Scientist: The target is Homer protein homolog 1, from Protostomia: MTKDCAKMGEQPIFTTKAHVFHIDPKTKRSWVPASSQAVNVSFFFDSTRNLYRIISVEGSKAVINSTITPNMTFTKTSQKFGQWSDIRANTVYGLGFASEPELNKLFDLSFKRDFKQK

The starting minibinder is: MKKMTKAEFIDLFLEAAMFFIDMLNNGADEEEFRRRFSKIFNEKFSRIAIKFFRKARKELKNSKGKDKSEIVMENFETYQEKFQEEYEKEQ

Predicted structure:
């Protein structure tokens, strides 16, 4: 997993630190931690496939592997927590940030869709 | 007495979870955890979190090189269940 970003040869557009959560597939009401600490979460343009991705890896495990499409919405549920649904991954990703400015920066640079997705 | 909405509970739980994980990873002792957690969260949720923090720290002390991440994750499910039970009792 850690080599997948290097194999693509792309630099991330933006990297931040956040705690990663997934929605519990059984209840669809509860968050389950996907990372054991704050981890790097990176926003990329994949030039081979002409699409945007958010990727996060902890050790050898991809805790986020999400292709970002124009119809996806990042929802801020609090000052420090935001989420989006990924139907292809069959999950909802949640990010908990240390501060509101860090959450806002992710939203502005990825889901605002000014990045060549107009 | 004002009831906590579901949205407020989810936010409280997520902040509590991040705080719990960070305090364990940074090696905080129980007294530091109690002091900081109780200033942020109400007494009922604080008592739940302190109980599991104490258990997790005891496991870290007694481990033979076991990863802190594993201890945090092993305790997290029970911690989450108790938080959920307390929320539901107040509804």
């Amino acid at each position: 997993m850690t080599k997948d970003c290097a194999k693509m040869g792309e630099q991330p557009i933006f990297t931040t630190k956040a705690h990663v959560f997934h929605i519990d597939p059984k209840t669809k009401r509860s968050w389950v931690p996907a990372s054991s600490q704050a981890v790097n979460v990176s926003f990329f343009f994949d030039s081979t496939r002409n699409l945007y991705r958010i990727i996060s890896v902890e050790g050898s495990k991809a805790v986020i592997n999400s292709t970002i499409t124009p119809n996806m919405t990042f929802t801020k549920t609090s000052q420090k927590f935001g989420q989006w649904s990924d139907i292809r991954a069959n999950t909802v990703y949640g990010l908990g940030f240390a501060s509101e400015p860090e959450l806002n920066k992710l939203f502005d640079l990825s889901f605002k869709r000014d990045f060549k997705q107009k | 007495m004002k009831k906590m909405t579901k949205a407020e509970f989810i936010d409280l739980f997520l902040e509590a979870a991040m705080f719990f994980i960070d305090m364990l990873n940074n090696g905080a002792d129980e007294e530091e955890f109690r002091r900081r957690f109780s200033k942020i969260f109400n007494e009922k949720f604080s008592r739940i979190a302190i109980k599991f923090f104490r258990k997790a720290r005891k496991e870290l002390k007694n481990s033979k090189g076991k990863d802190k991440s594993e201890i945090v994750m092993e305790n997290f499910e029970t911690y989450q269940e108790k938080f959920q039970e307390e929320y539901e009792k107040e509804q």

Colleague: All structures here are modeled, so every effect on binding is a prediction rather than a measurement.

Scientist: Do K6Y and L14S together weaken the binder's hold?

Colleague: Yes, the predicted hold is weaker. In the binder's first helix, Lys6 sits near the target's like-charged Arg29, while Leu14 packs against its Phe21, Trp31 and Phe81. The variant has no reliable pose. Small, polar serine probably suits that aromatic patch poorly, but the changes can't be separated.

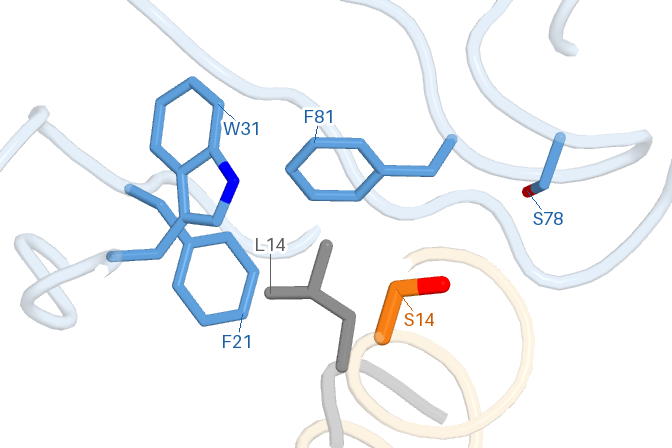
L14S beside the target's Phe21, Trp31, Ser78 and Phe81, with the old side chain gray, the new one orange and target residues blue. Only one of the repeated predictions is pictured each time, with dashes for its possible hydrogen bonds; the description keeps to bonds found in a majority of the models.

Scientist: Would D22A make the binder better?

Colleague: Probably not; it looks worse. Asp22, in the first helix, hydrogen-bonds to the target's His19. Alanine can't, which may help explain the uncertain pose.

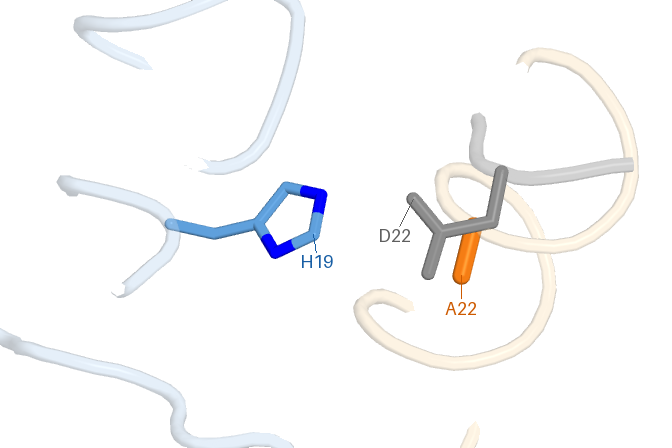
D22A beside the target's His19.

Scientist: What is the expected outcome of N25K?

Colleague: Likely impaired binding. Asn25, further along that helix, hydrogen-bonds to the backbone of Ser36 in a target loop. Lysine leaves the binder without a clear placement, perhaps because that bond needs a short, neutral amide.

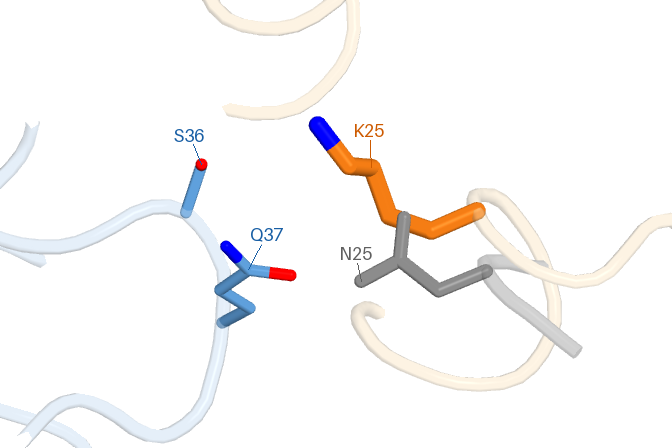
N25K beside the target's Ser36 and Gln37.

Scientist: Do A7K and E31K compromise binding?

Colleague: No, they are a predicted improvement, and both enter the parent sequence, the best design so far. Ala7 makes no lasting contact, but the longer Lys7 hydrogen-bonds to the backbone of the target's Thr77. Binder position 31, in the second helix, has no stable contact before or after. The new bond is a plausible cause, though neither change is tried alone.

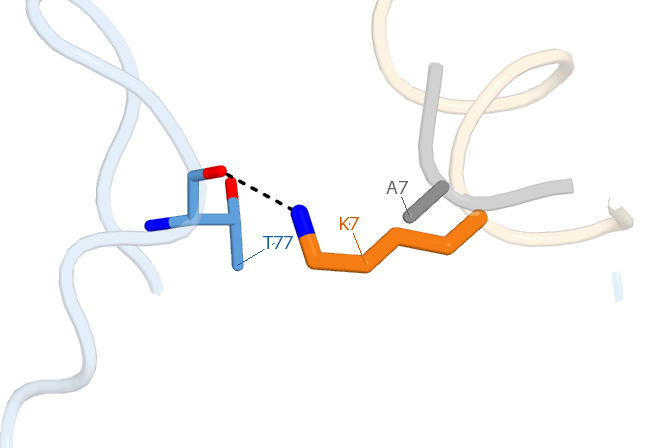
A7K beside the target's Thr77.

Scientist: Does V72I loosen the hold?

Colleague: No, the modeled hold becomes firmer, so Ile72 stays. Both side chains, in the binder's fourth helix, only graze the target's Ser36, so the contacts don't explain the gain.

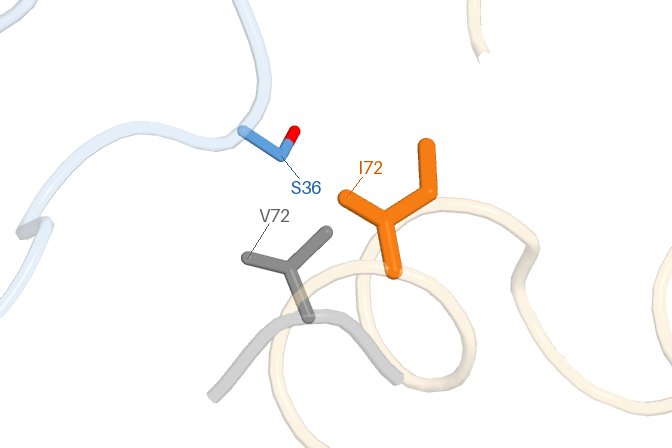
V72I beside the target's Ser36.

Scientist: Would I21N with I72L help?

Colleague: Probably not; the pair looks far worse, with no dependable pose. The binder's Ile21 packs against the target's His19 and Pro33, while Ile72 just brushes Ser36. Polar asparagine may spoil the packing on those rings, but leucine could share the blame.

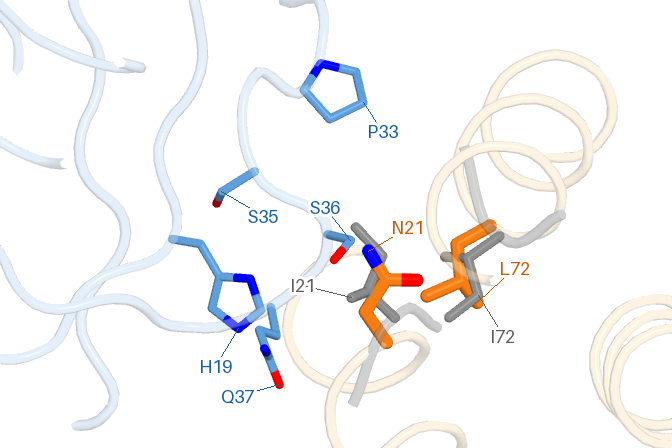
I21N and I72L near the target's His19, Pro33, Ser35, Ser36 and Gln37.

Scientist: How is N25F expected to compare with the parent sequence?

Colleague: Likely much impaired. Phenylalanine's bulky ring can't replace the hydrogen bond to the target's Ser36 backbone, and no convincing pose emerges.

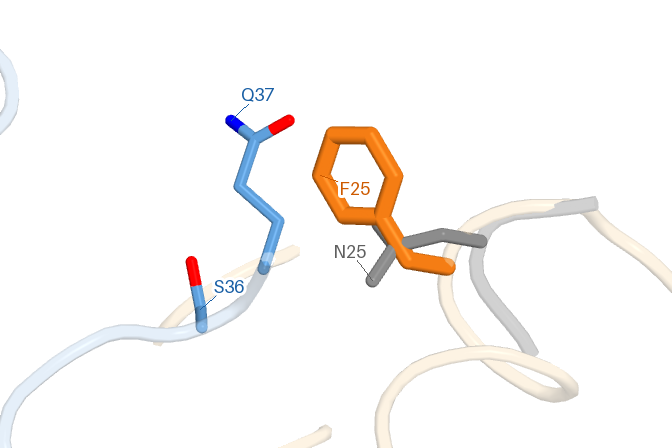
N25F beside the target's Ser36 and Gln37.

Scientist: Does N25D compromise binding?

Colleague: Yes, severely, according to the prediction. Asp25 loses the backbone bond and only skims the target's Ser36 and Gln37. Aspartate is about asparagine's size, but is charged and can't donate a hydrogen bond, so the amide itself seems to matter.

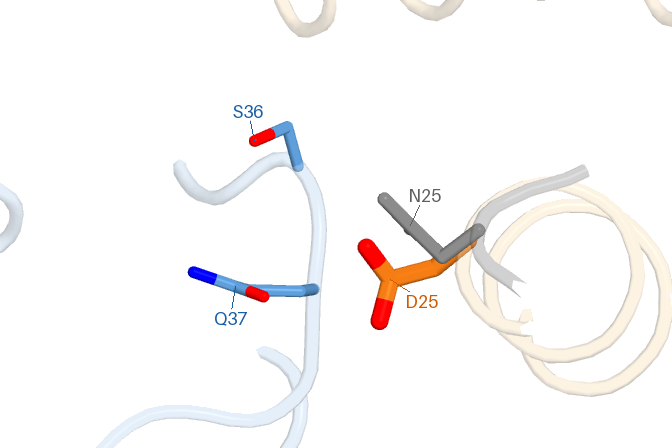
N25D beside the target's Ser36 and Gln37.

Scientist: Does M18L reduce the binder's grip?

Colleague: Yes, the predicted grip falls sharply. Met18, in the first helix, lies against the target's His19, Phe21 and Gly96. With leucine the pose is uncertain. Both are hydrophobic, so methionine's slender, flexible chain probably fits where a branched one can't.

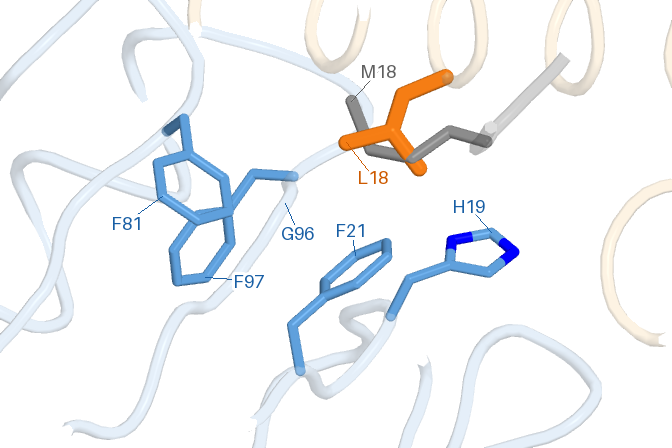
M18L among the target's His19, Phe21, Phe81, Gly96 and Phe97.

Scientist: Would E15F be an improvement?

Colleague: Probably not; it looks much worse. The binder's Glu15 forms a salt bridge with the target's Lys80. Phenylalanine can't, and the variant has no trustworthy pose. Either the lost charge or the added bulk could be responsible.

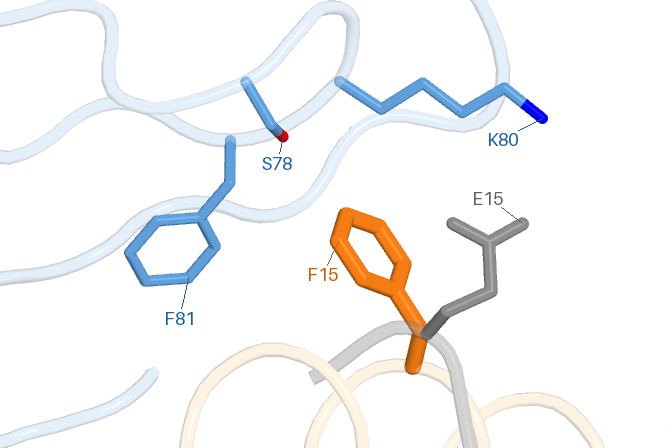
E15F, laid onto the parent sequence's pose, beside the target's Ser78, Lys80 and Phe81.

Scientist: Give me the expected outcome of L14E.

Colleague: Binding is likely far poorer. Glutamate puts a charge where leucine meets the target's Phe21, Trp31 and Phe81, and the binder finds no clear position. Burying a carboxylate against aromatic rings is costly, which probably explains it.

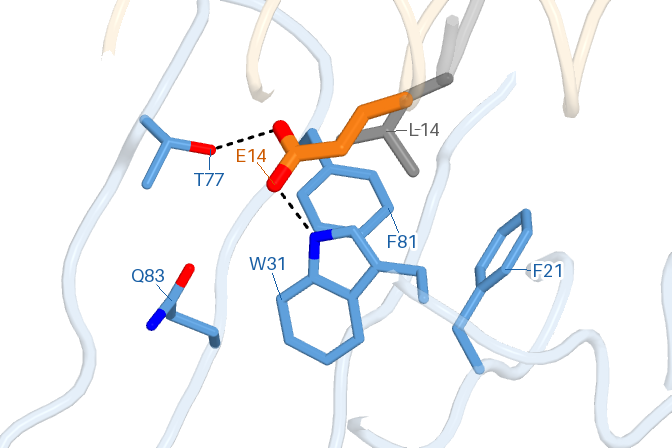
L14E among the target's Phe21, Trp31, Thr77, Phe81 and Gln83.

Scientist: Does F76V compromise binding?

Colleague: No, it's a large predicted improvement and joins the parent sequence. Valine, in the fourth helix, packs against the target's Pro33 just as phenylalanine does. The smaller side chain may let the helix settle better, though the contacts don't establish that. The bridge from the binder's Glu15 to the target's Lys80 also disappears, so it seems dispensable here.

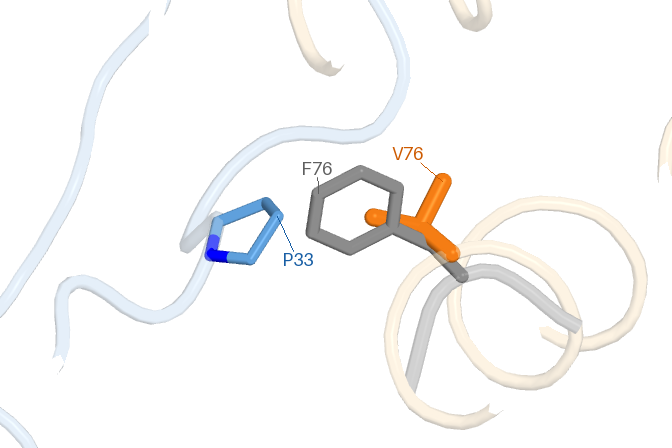
F76V beside the target's Pro33.

Scientist: Do D22N and M73F weaken the hold?

Colleague: Yes, the computed hold drops greatly. Asn22 still hydrogen-bonds to the target's His19, and Phe73, in the fourth helix, covers the same stretch as methionine: Pro33, Ala34, Ser35 and Ser36. The lost charge or the rigid ring might hurt, but the contacts don't say which.

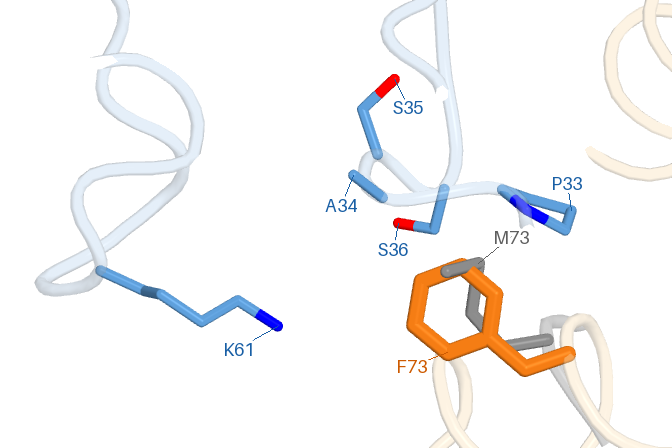
M73F beside the target's Pro33, Ala34, Ser35, Ser36 and Lys61.

Scientist: Would I10Q make the binder better?

Colleague: Probably not; it looks worse. Ile10, in the first helix, has only glancing contact with the target's Trp31, whereas glutamine packs against Ser30 and hydrogen-bonds to it. The new bond may not repay the cost of taking a polar group out of water.

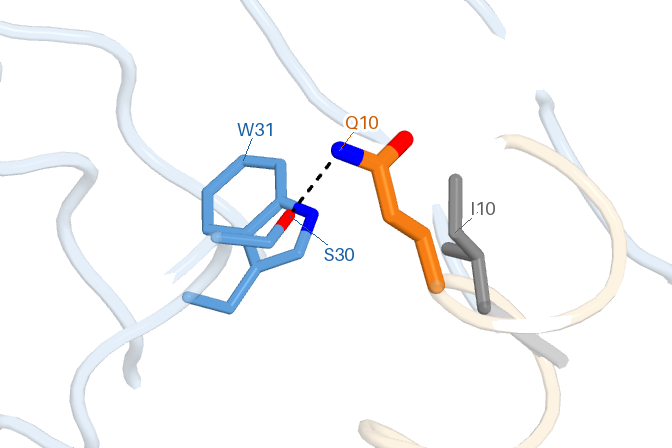
I10Q beside the target's Ser30 and Trp31.

Scientist: What is expected from D22E?

Colleague: Likely weaker binding. Glutamate keeps the hydrogen bond to the target's His19 and also packs against it, while the binder's Glu77 gains contact with the target's Val32. Charge and bond both survive, so aspartate's shorter reach may be what suits this site.

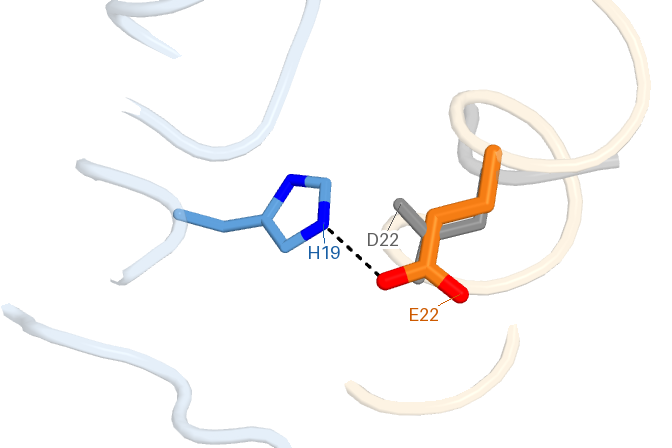
D22E beside the target's His19.

Scientist: Do K7N and L14F compromise binding?

Colleague: Yes, the predicted loss is large. The shorter Asn7 gives up the bond to the target's Thr77, while Phe14 meets the same aromatic residues as leucine. The binder's Glu77 gains packing on the target's Pro33, and its Ile21 loses contact with Ser36. The larger ring might shift the binder, but either change could cause the decline.

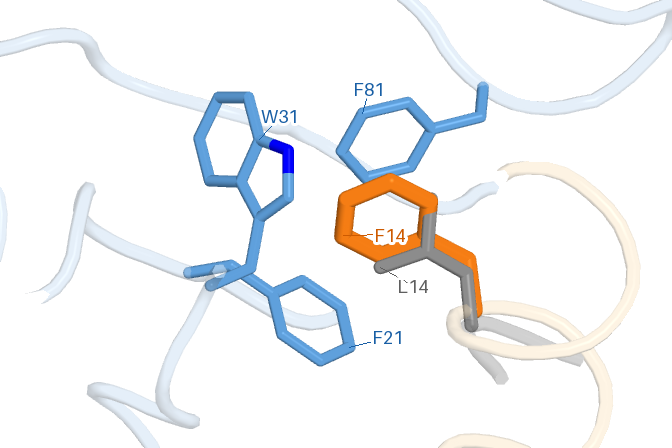
L14F among the target's Phe21, Trp31 and Phe81.

Scientist: Does E77R reduce the hold?

Colleague: No, the predicted hold is about the same, and the parent sequence keeps Glu77. Neither side chain at this fourth-helix position makes lasting contact with the target, which probably explains why reversing the charge matters so little.

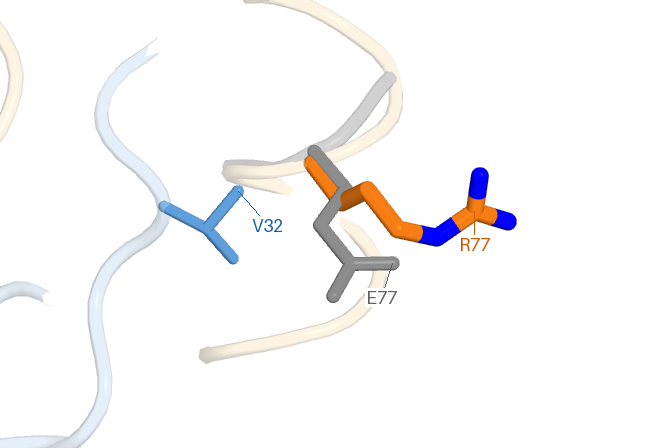
E77R near the target's Val32.

Scientist: Which design is best overall?

Colleague: The one carrying A7K, E31K, V72I and F76V. It has a confidently modeled interface and is predicted to bind far better than the start: MKKMTKKEFIDLFLEAAMFFIDMLNNGADEKEFRRRFSKIFNEKFSRIAIKFFRKARKELKNSKGKDKSEIIMENVETYQEKFQEEYEKEQ

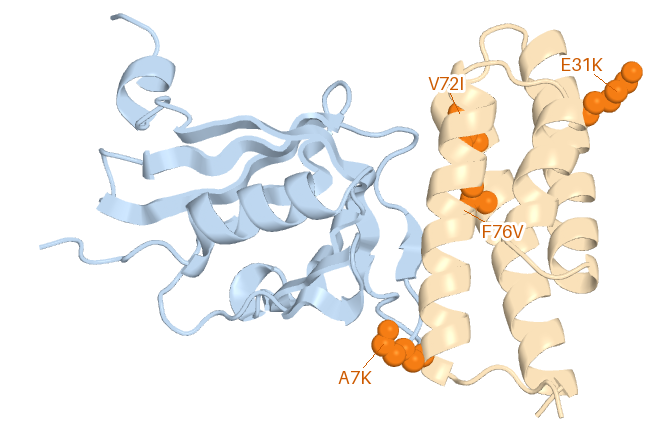
The final complex, with the target pale blue, the binder pale orange and side chains that differ from the start as orange spheres.

Scientist: What does this target want from a binder?

Colleague: The predictions favor hydrophobic side chains of the right shape along the first helix. Leu14 meets the target's Phe21, Trp31 and Phe81, Ala17 its Phe21, Met18 its His19, Phe21 and Gly96, and Ile21 its His19 and Ser36. Around these, they favor specific polar partners: Asp22 for the target's His19, Asn25 for its Ser36 backbone, and possibly Lys7 for its Thr77 backbone.

On the fourth helix, they favor compact Val76 against the target's Pro33, and isoleucine over valine at 72. Met73 lies along the target's Pro33 to Ser36, Ser69 hydrogen-bonds to its Ser36, and Gln80 packs on its Pro33, though none of these binder residues is varied alone.

The changes to avoid are a charge at binder position 14, leucine at 18, glutamine at 10, aromatic bulk at 15 or 76, and the replacements tried at 22 and 25. Even similar side chains and added contacts can lower predicted binding, so exact fit seems to matter most.